Side-chain replacements in a nanobody against a Knr4/Smi1-like protein

The target, a Knr4/Smi1-like domain-containing protein from Bacteroides sp. 1_1_14: MDRVEINAFFPIKERTNAFETIEVIAKDIWSRNLMPCNLLPFAMDSGGNYYALNLKNKKIYYYLTDEWDENASREYNFETNTRYIAQSFNYFINHFIEEEE

The starting nanobody: QVQLVESGGGSVQAGGSLRLSCAASGNTDDILIYGWFRQAPGKEREGVAALFAVVDYSYYADSVKGRFTVSLDNAKNTVYLQMNSLKPEDTALYYCAALALVPDPSGNGKTLPSYWGQGTQVTVSA

The site is largely hydrophobic. The target's helices supply Phe19, Ile22, Trp30, Phe89 and Ile93, its strands Leu40 and Leu53, and a loop Leu55, with charged residues such as Glu23 and Lys58 alongside. Numbering runs sequentially along each chain, with no antibody scheme, and every replacement is in the binder. All structures and binding changes here are computed predictions, not observations.

Does Leu32Arg + Tyr34Ser + Tyr59Glu + Leu99Gly gain or lose affinity relative to the starting design? Prediction: it loses a great deal. Binder Leu32, Tyr59 and Leu99 lie against target Leu55, Pro11 and Phe19 respectively, and Tyr34 grazes Phe19. The variant has no reliable placement, plausibly because charged or tiny residues cannot cover these nonpolar surfaces.

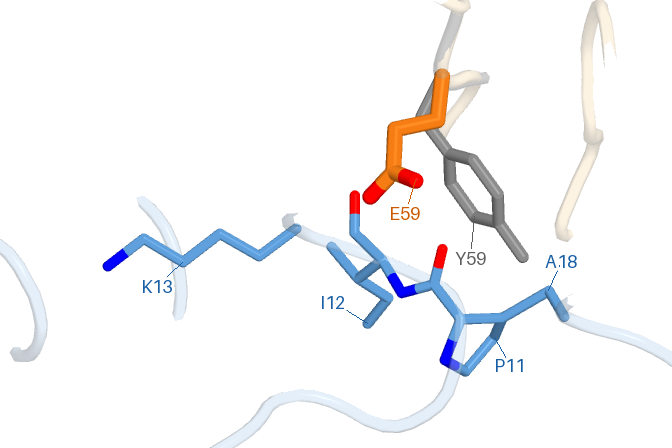
Tyr59Glu laid onto the earlier pose near target Pro11, Ile12, Lys13 and Ala18, with the old side chain gray, the new one orange and target residues blue. These views use one predicted model apiece and draw its polar contacts as dashes; some don't hold up in repeat predictions, and the text doesn't count them.

How does Tyr34Phe + Val54Thr affect complex formation? Prediction: it is strongly disfavoured. One replacement removes a hydroxyl near target Phe19; the other adds one in CDR2, where valine rests on target Lys58. The model cannot settle on a pose, a result these modest contacts do not explain.

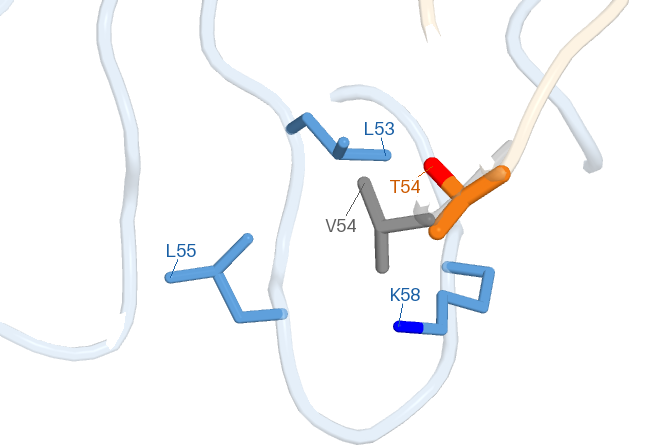
Val54Thr beside target Leu53, Leu55 and Lys58.

Is Ser58Ala + Ala100Val worse at binding than the running best? Prediction: no, it is better, and becomes the running best. Neither position, in CDR2 and CDR3 respectively, holds a steady target contact before or after. Any benefit is presumably indirect, perhaps through loop shape.

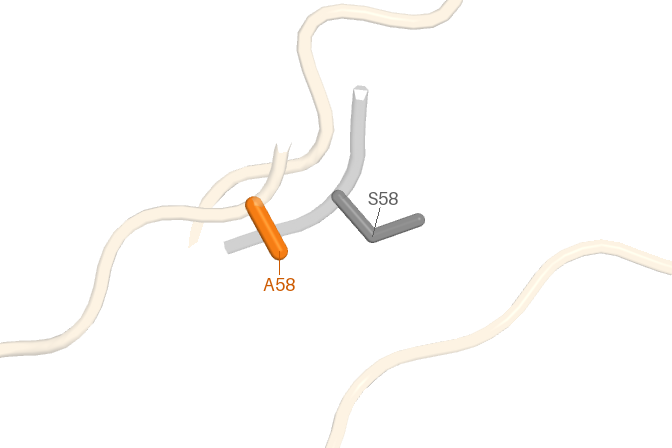
Ser58Ala, with no target residue near enough to draw.

Is Ile33Thr + Val55Pro affinity-enhancing, affinity-reducing or neutral? Prediction: sharply affinity-reducing. In the running best, CDR1's Ile33 meets target Pro11 and Ile22, and CDR2's Val55 meets target Leu53 and Phe89. No dependable pose remains. Threonine brings polarity to a greasy contact, and proline may distort the backbone.

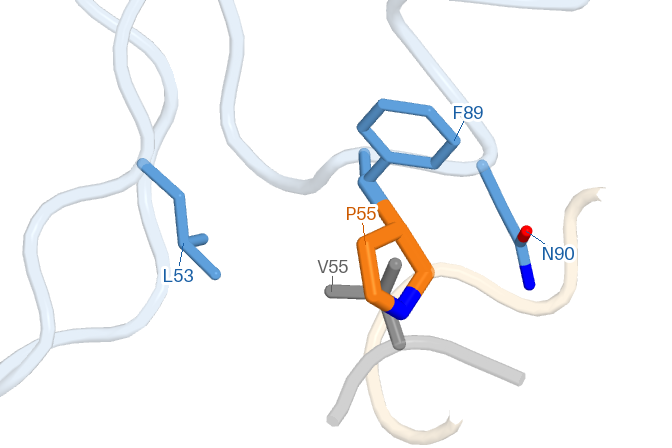
Val55Pro near target Leu53, Phe89 and Asn90.

What does Phe52Trp + Ser114Asp mean for target engagement? Prediction: probably much weaker engagement. Binder Phe52 nestles among target Leu40, Phe42, Leu53 and Phe89, while Ser114 brushes target Glu23. The variant's placement is uncertain, but tryptophan could crowd that hydrophobic cluster, and aspartate could repel the glutamate.

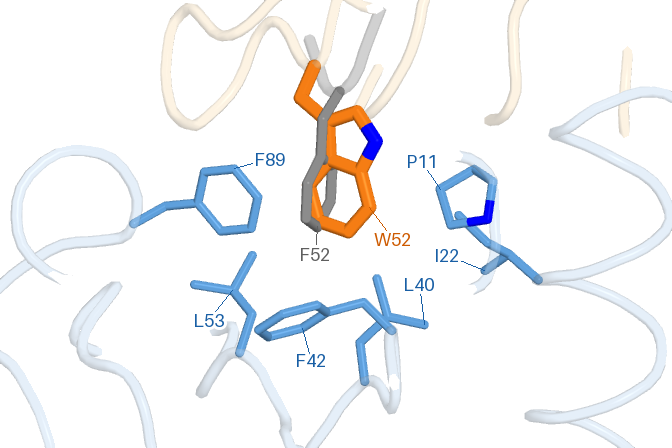
Phe52Trp among target Leu40, Phe42, Leu53 and Phe89.

What is the net effect of Leu32Phe + Ile33Met + Tyr59Ile + Ser114Lys on binding? Prediction: a large net loss. The binder shifts: position 32 leaves target Leu55 for Ile22 and Leu40, position 33 trades Pro11 for Ala18 and Phe19, and position 59 leaves Phe9 for Arg15 and Ala18. Lys114 forms a salt bridge with target Glu23, but binder Lys65 approaches the like-charged target Arg15, and CDR3 loses contacts with target Ile22 and Cys37. An attractive new pair apparently need not improve the whole fit.

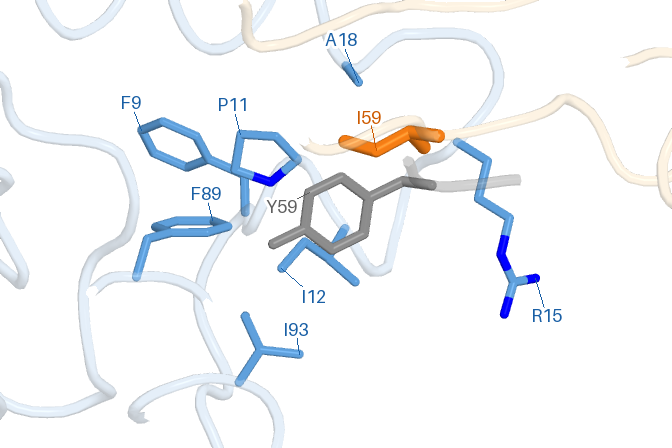
Tyr59Ile near target Phe9, Arg15 and Ala18.

Does Ala50Ser + Phe52Ile + Tyr59Gly + Leu99Val gain or lose affinity? Prediction: it loses heavily. Ala50, against target Pro11, turns polar. The others shrink: Phe52 in the cluster around target Phe89, Tyr59 on target Phe9, and Leu99 on target Ile22 and Glu23. So much lost nonpolar surface may be why no convincing complex emerges.

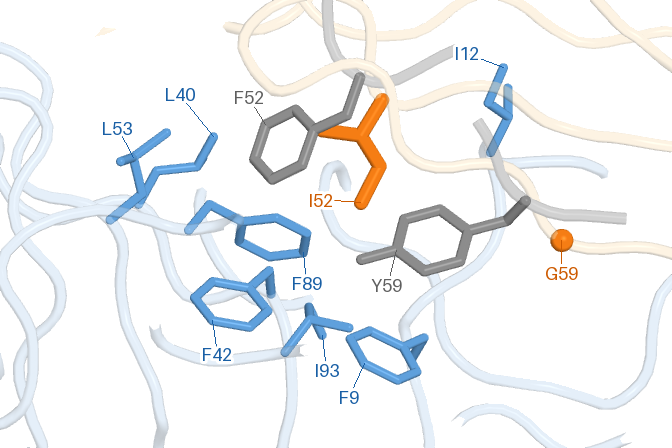
Phe52Ile and Tyr59Gly with target Phe9, Leu40, Phe42, Leu53 and Phe89.

What happens to complex formation with Gly109Phe + Leu112Trp? Prediction: it is heavily disfavoured. In CDR3, Gly109 skims target Cys37, and Leu112 lightly touches target Ile22, Glu23, Ala26, Trp30 and Leu40. With large rings at both positions, the binder cannot be placed reliably. A light contact may not mean there is room to spare.

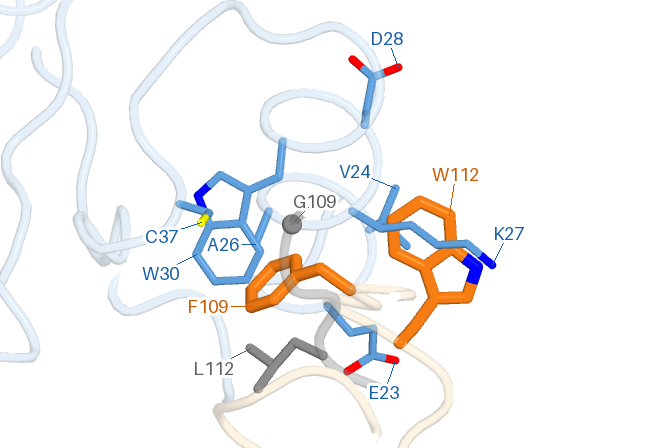
Leu112Trp and Gly109Phe laid onto the earlier pose near target Glu23, Ala26, Trp30 and Cys37.

Does Leu99Tyr + Thr111Phe bind worse than the running best? Prediction: yes, far worse. Leu99 sits against target Ile22 and Glu23, and Thr111 just reaches target Lys27 and Trp30. The pose becomes doubtful, perhaps because the aromatic side chains hold CDR3 away from this helix.

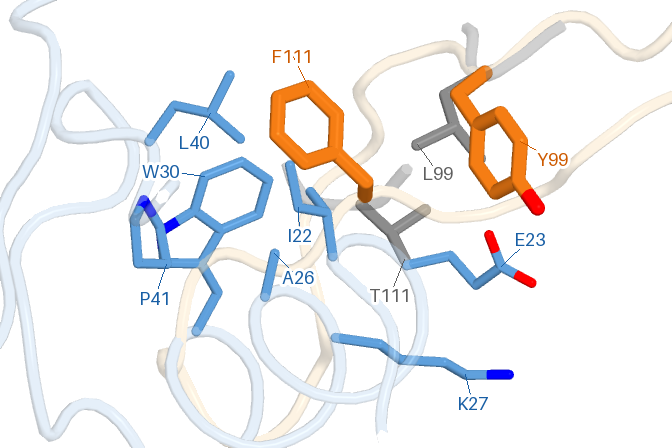
Leu99Tyr and Thr111Phe laid onto the earlier pose near target Ile22, Glu23, Lys27 and Trp30.

How should Val55Asn + Tyr57Phe + Leu99Gly + Leu101Arg be classified for affinity? Prediction: strongly affinity-reducing. Val55 and Tyr57 together cover target Leu53, Phe89 and Ile93, while Leu99 and Leu101 cover target Ile22, Trp30 and Leu55. No trustworthy pose is found. An amide, a glycine and a positive charge seem poor substitutes for aliphatic packing, and Tyr57Phe cannot be judged in their company.

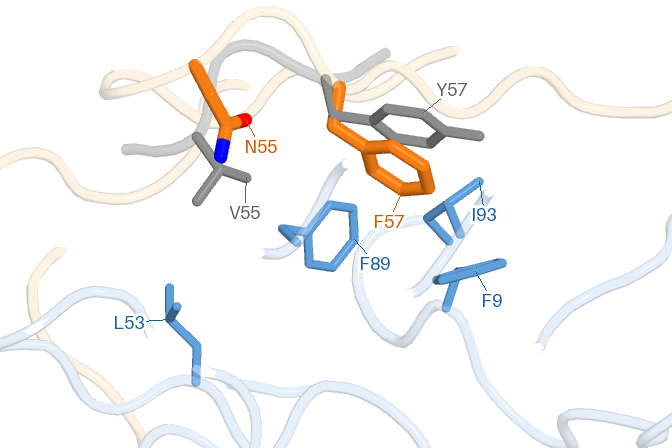
Tyr57Phe and Val55Asn laid onto the earlier pose near target Leu53, Phe89 and Ile93.

What follows for target engagement from Leu32Met + Ser114Ala? Prediction: probably far weaker engagement. Methionine replaces a branched side chain on target Leu55, and alanine removes a hydroxyl at the fringe of target Glu23. Both changes look mild, and the old contacts do not account for the lack of a settled pose.

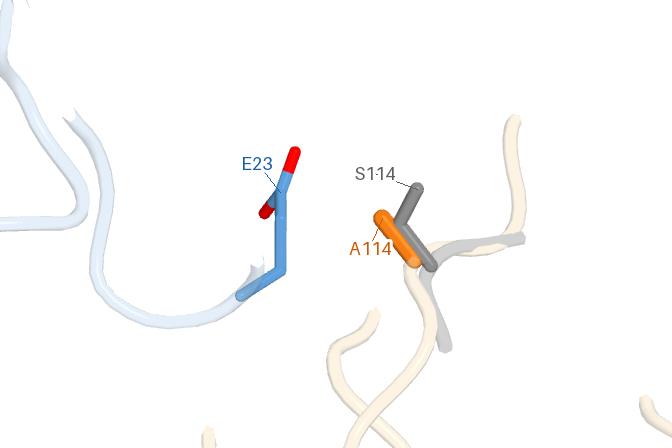
Ser114Ala beside target Glu23.

What is the net effect on binding of Phe52Leu + Pro113Glu? Prediction: a net gain, giving a new running best. Leu52 keeps target Phe89 but gives up Leu40, Phe42 and Leu53, and Glu113 grazes target Glu23 where proline had no steady contact. Binder Tyr59 gains target Ala18 and Leu112 gains target Lys27. Against that, Leu99 leaves target Ile22, Lys110 leaves target Trp30, and Lys65 nears target Arg15. These mixed contacts give no clear explanation, though a smaller residue at 52 or a backbone freed of proline might seat better.

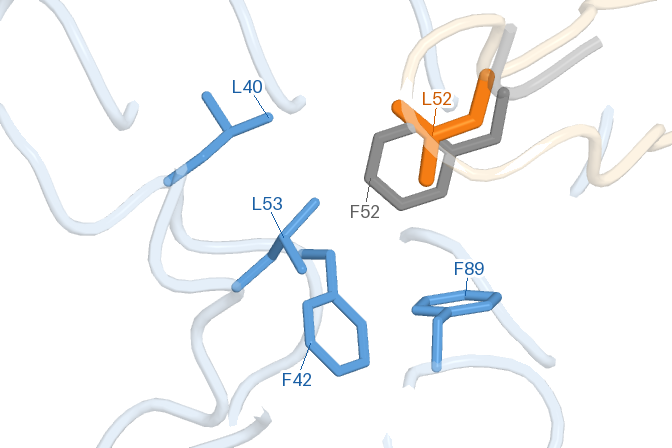
Phe52Leu with target Leu40, Phe42, Leu53 and Phe89.

Does Tyr57Val + Tyr59Asp + Gly109Glu + Ser114His gain or lose affinity? Prediction: it loses affinity. Asp59 trades tyrosine's packing for a salt bridge to target Arg15 and hydrogen bonds to the backbone of target Ile12 and Lys13. Glu109 pairs with target Arg74, and His114 keeps serine's hydrogen bond to target Glu23. However, Val57 loses target Ile93, and the binder shifts, taking its Ile33 and Phe37 off target Phe19. The polar gains seem not to repay the lost packing.

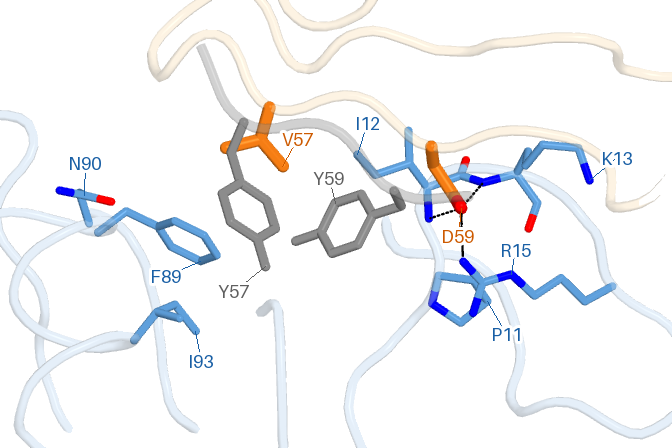
Tyr59Asp and Tyr57Val with target Ile12, Lys13, Arg15, Phe89 and Ile93.

How does complex formation respond to Asp30Asn + Val54Leu + Pro103Asp + Asn108Glu? Prediction: it is favoured, and this variant becomes the running best. The longer Leu54 packs against target Leu55, whereas valine met Lys58. Glu108 forms a salt bridge with target Arg74, which asparagine did not engage, and binder Tyr59 picks up target Ile12. Positions 30 and 103 stay out of steady contact. The hydrophobic match and the charge pair are both plausible contributors, but neither is isolated.

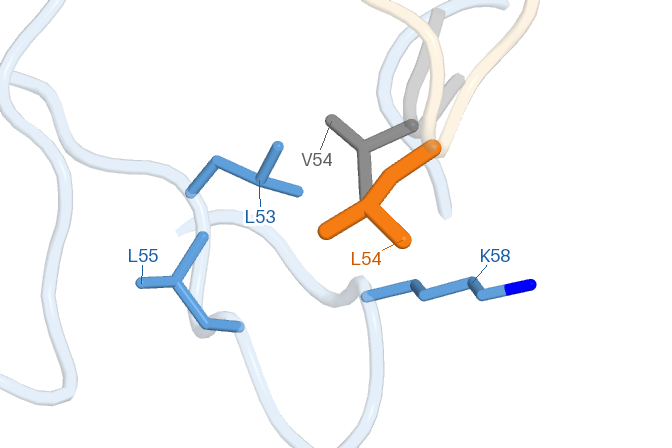
Val54Leu beside target Leu53, Leu55 and Lys58.

Is Ile33Leu + Ala50Lys + Glu108Gln + Leu112Ile a worse binder than the running best? Prediction: yes, by a wide margin. Leu33 loses target Phe19 and only skims Ile22, Lys50 gives up alanine's light touch on target Ala18 and Phe19, and neutral Gln108 loses the bridge to target Arg74. Ile112 keeps target Trp30 but swaps Lys27 for Glu23. Leucine and isoleucine are isomers, yet their different branching may matter on this surface.

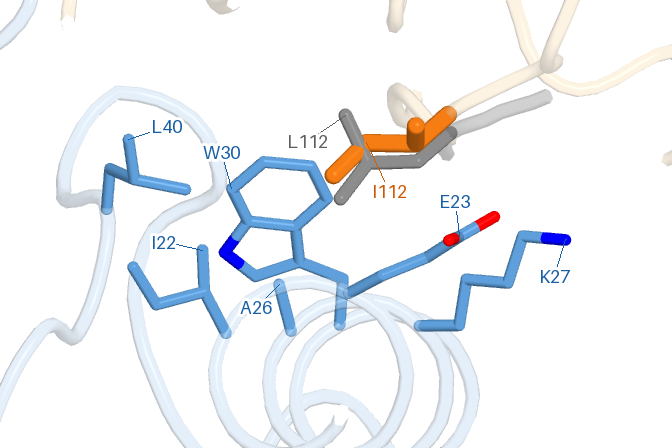
Leu112Ile near target Glu23, Lys27 and Trp30.

Does Ala97Trp + Thr111Val enhance affinity, reduce it or leave it alone? Prediction: it reduces affinity greatly. Ala97, at the base of CDR3, lies on target Phe19; tryptophan meets target Glu23 instead. The pose shifts, binder Ile33 and Phe37 also lose target Phe19, and Val111 drops threonine's faint contacts with target Lys27 and Trp30. The small alanine probably leaves room for the target's ring.

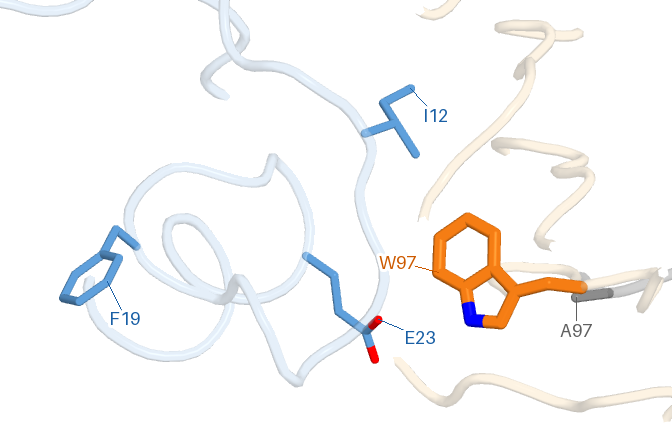
Ala97Trp with target Ile12, Phe19 and Glu23.

What is the consequence of Ile33Phe + Ala50Phe + Tyr57Gln + Leu101Tyr for target engagement? Prediction: probably much weaker engagement. Phe33 retains target Phe19 and Ile22, Phe50 presses on target Ala18 and Phe19, and Tyr101 adds a hydrogen bond to the backbone of target Cys37. Meanwhile Gln57 loses target Ile93, and binder Leu32, Phe37 and Tyr59 lose target Leu40, Glu20 and Ala18 respectively. The added bulk may loosen neighbouring contacts, though they hardly explain so large a drop.

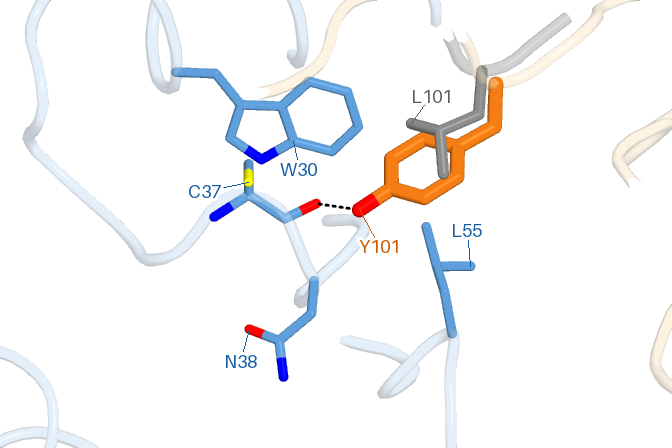
Leu101Tyr near target Trp30, Cys37 and Leu55.

What net effect does Tyr34Ser + Glu108Arg have on binding? Prediction: a net loss. Ser34 no longer brushes target Phe19, and Arg108 makes no steady contact where glutamate paired with target Arg74. Binder Leu32 and Tyr59 also slip off target Leu40 and Ala18. Charge reversal is a reasonable suspect, but every variant that replaces Tyr34 also fares worse, so the blame cannot be assigned.

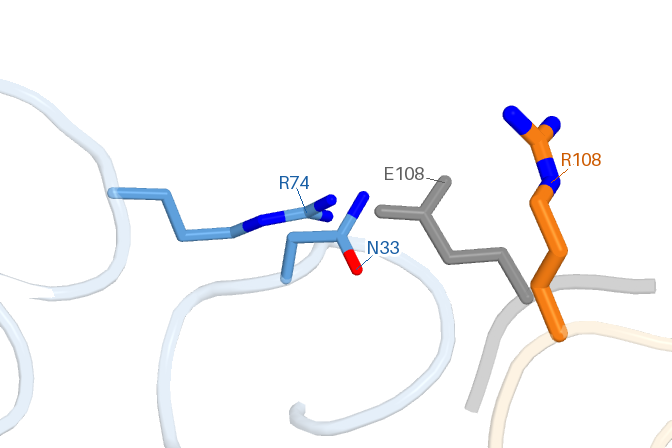
Glu108Arg with target Asn33 and Arg74.

The best design overall carries Asp30Asn + Phe52Leu + Val54Leu + Ser58Ala + Ala100Val + Pro103Asp + Asn108Glu + Pro113Glu. It is predicted to bind far better than the start, with a confidently modelled interface.

Its sequence: QVQLVESGGGSVQAGGSLRLSCAASGNTDNILIYGWFRQAPGKEREGVAALLALVDYAYYADSVKGRFTVSLDNAKNTVYLQMNSLKPEDTALYYCAALVLVDDPSGEGKTLESYWGQGTQVTVSA

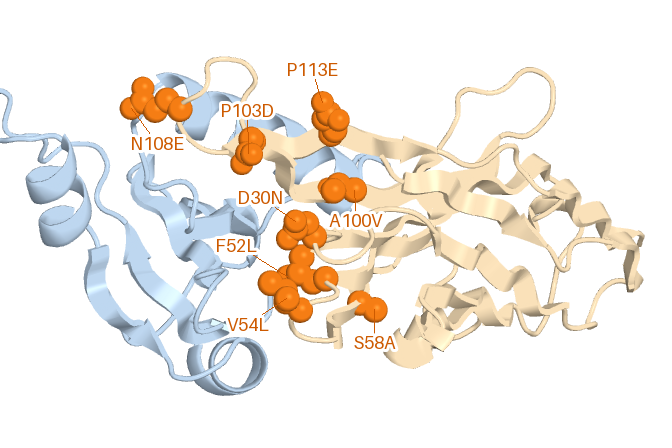
The final complex, with the target pale blue, the binder pale orange and side chains that differ from the start as orange spheres.

What, then, does this target want? The predictions favour close hydrophobic packing, much of it by moderately sized side chains. Target Phe19 is surrounded by binder Ile33, framework Phe37, Leu99, Ser114 and a small Ala97. The patch of target Leu53, Phe89 and Ile93 takes aliphatic residues at binder positions 52 and 55 and tyrosine at 57, with Tyr59 covering target Phe9, Ile12 and Ala18. Target Leu55 and Trp30 are met by leucines at binder positions 32, 54, 101 and 112. An acidic residue at binder position 108 complements target Arg74.

The predictions disfavour putting polar residues or glycine in place of this packing, adding large rings to CDR3, and gaining salt bridges at the cost of the fit around target Phe19. Even conservative swaps deserve caution. Since every variant combines replacements, these preferences are inferred from groups, and none is established for a single position.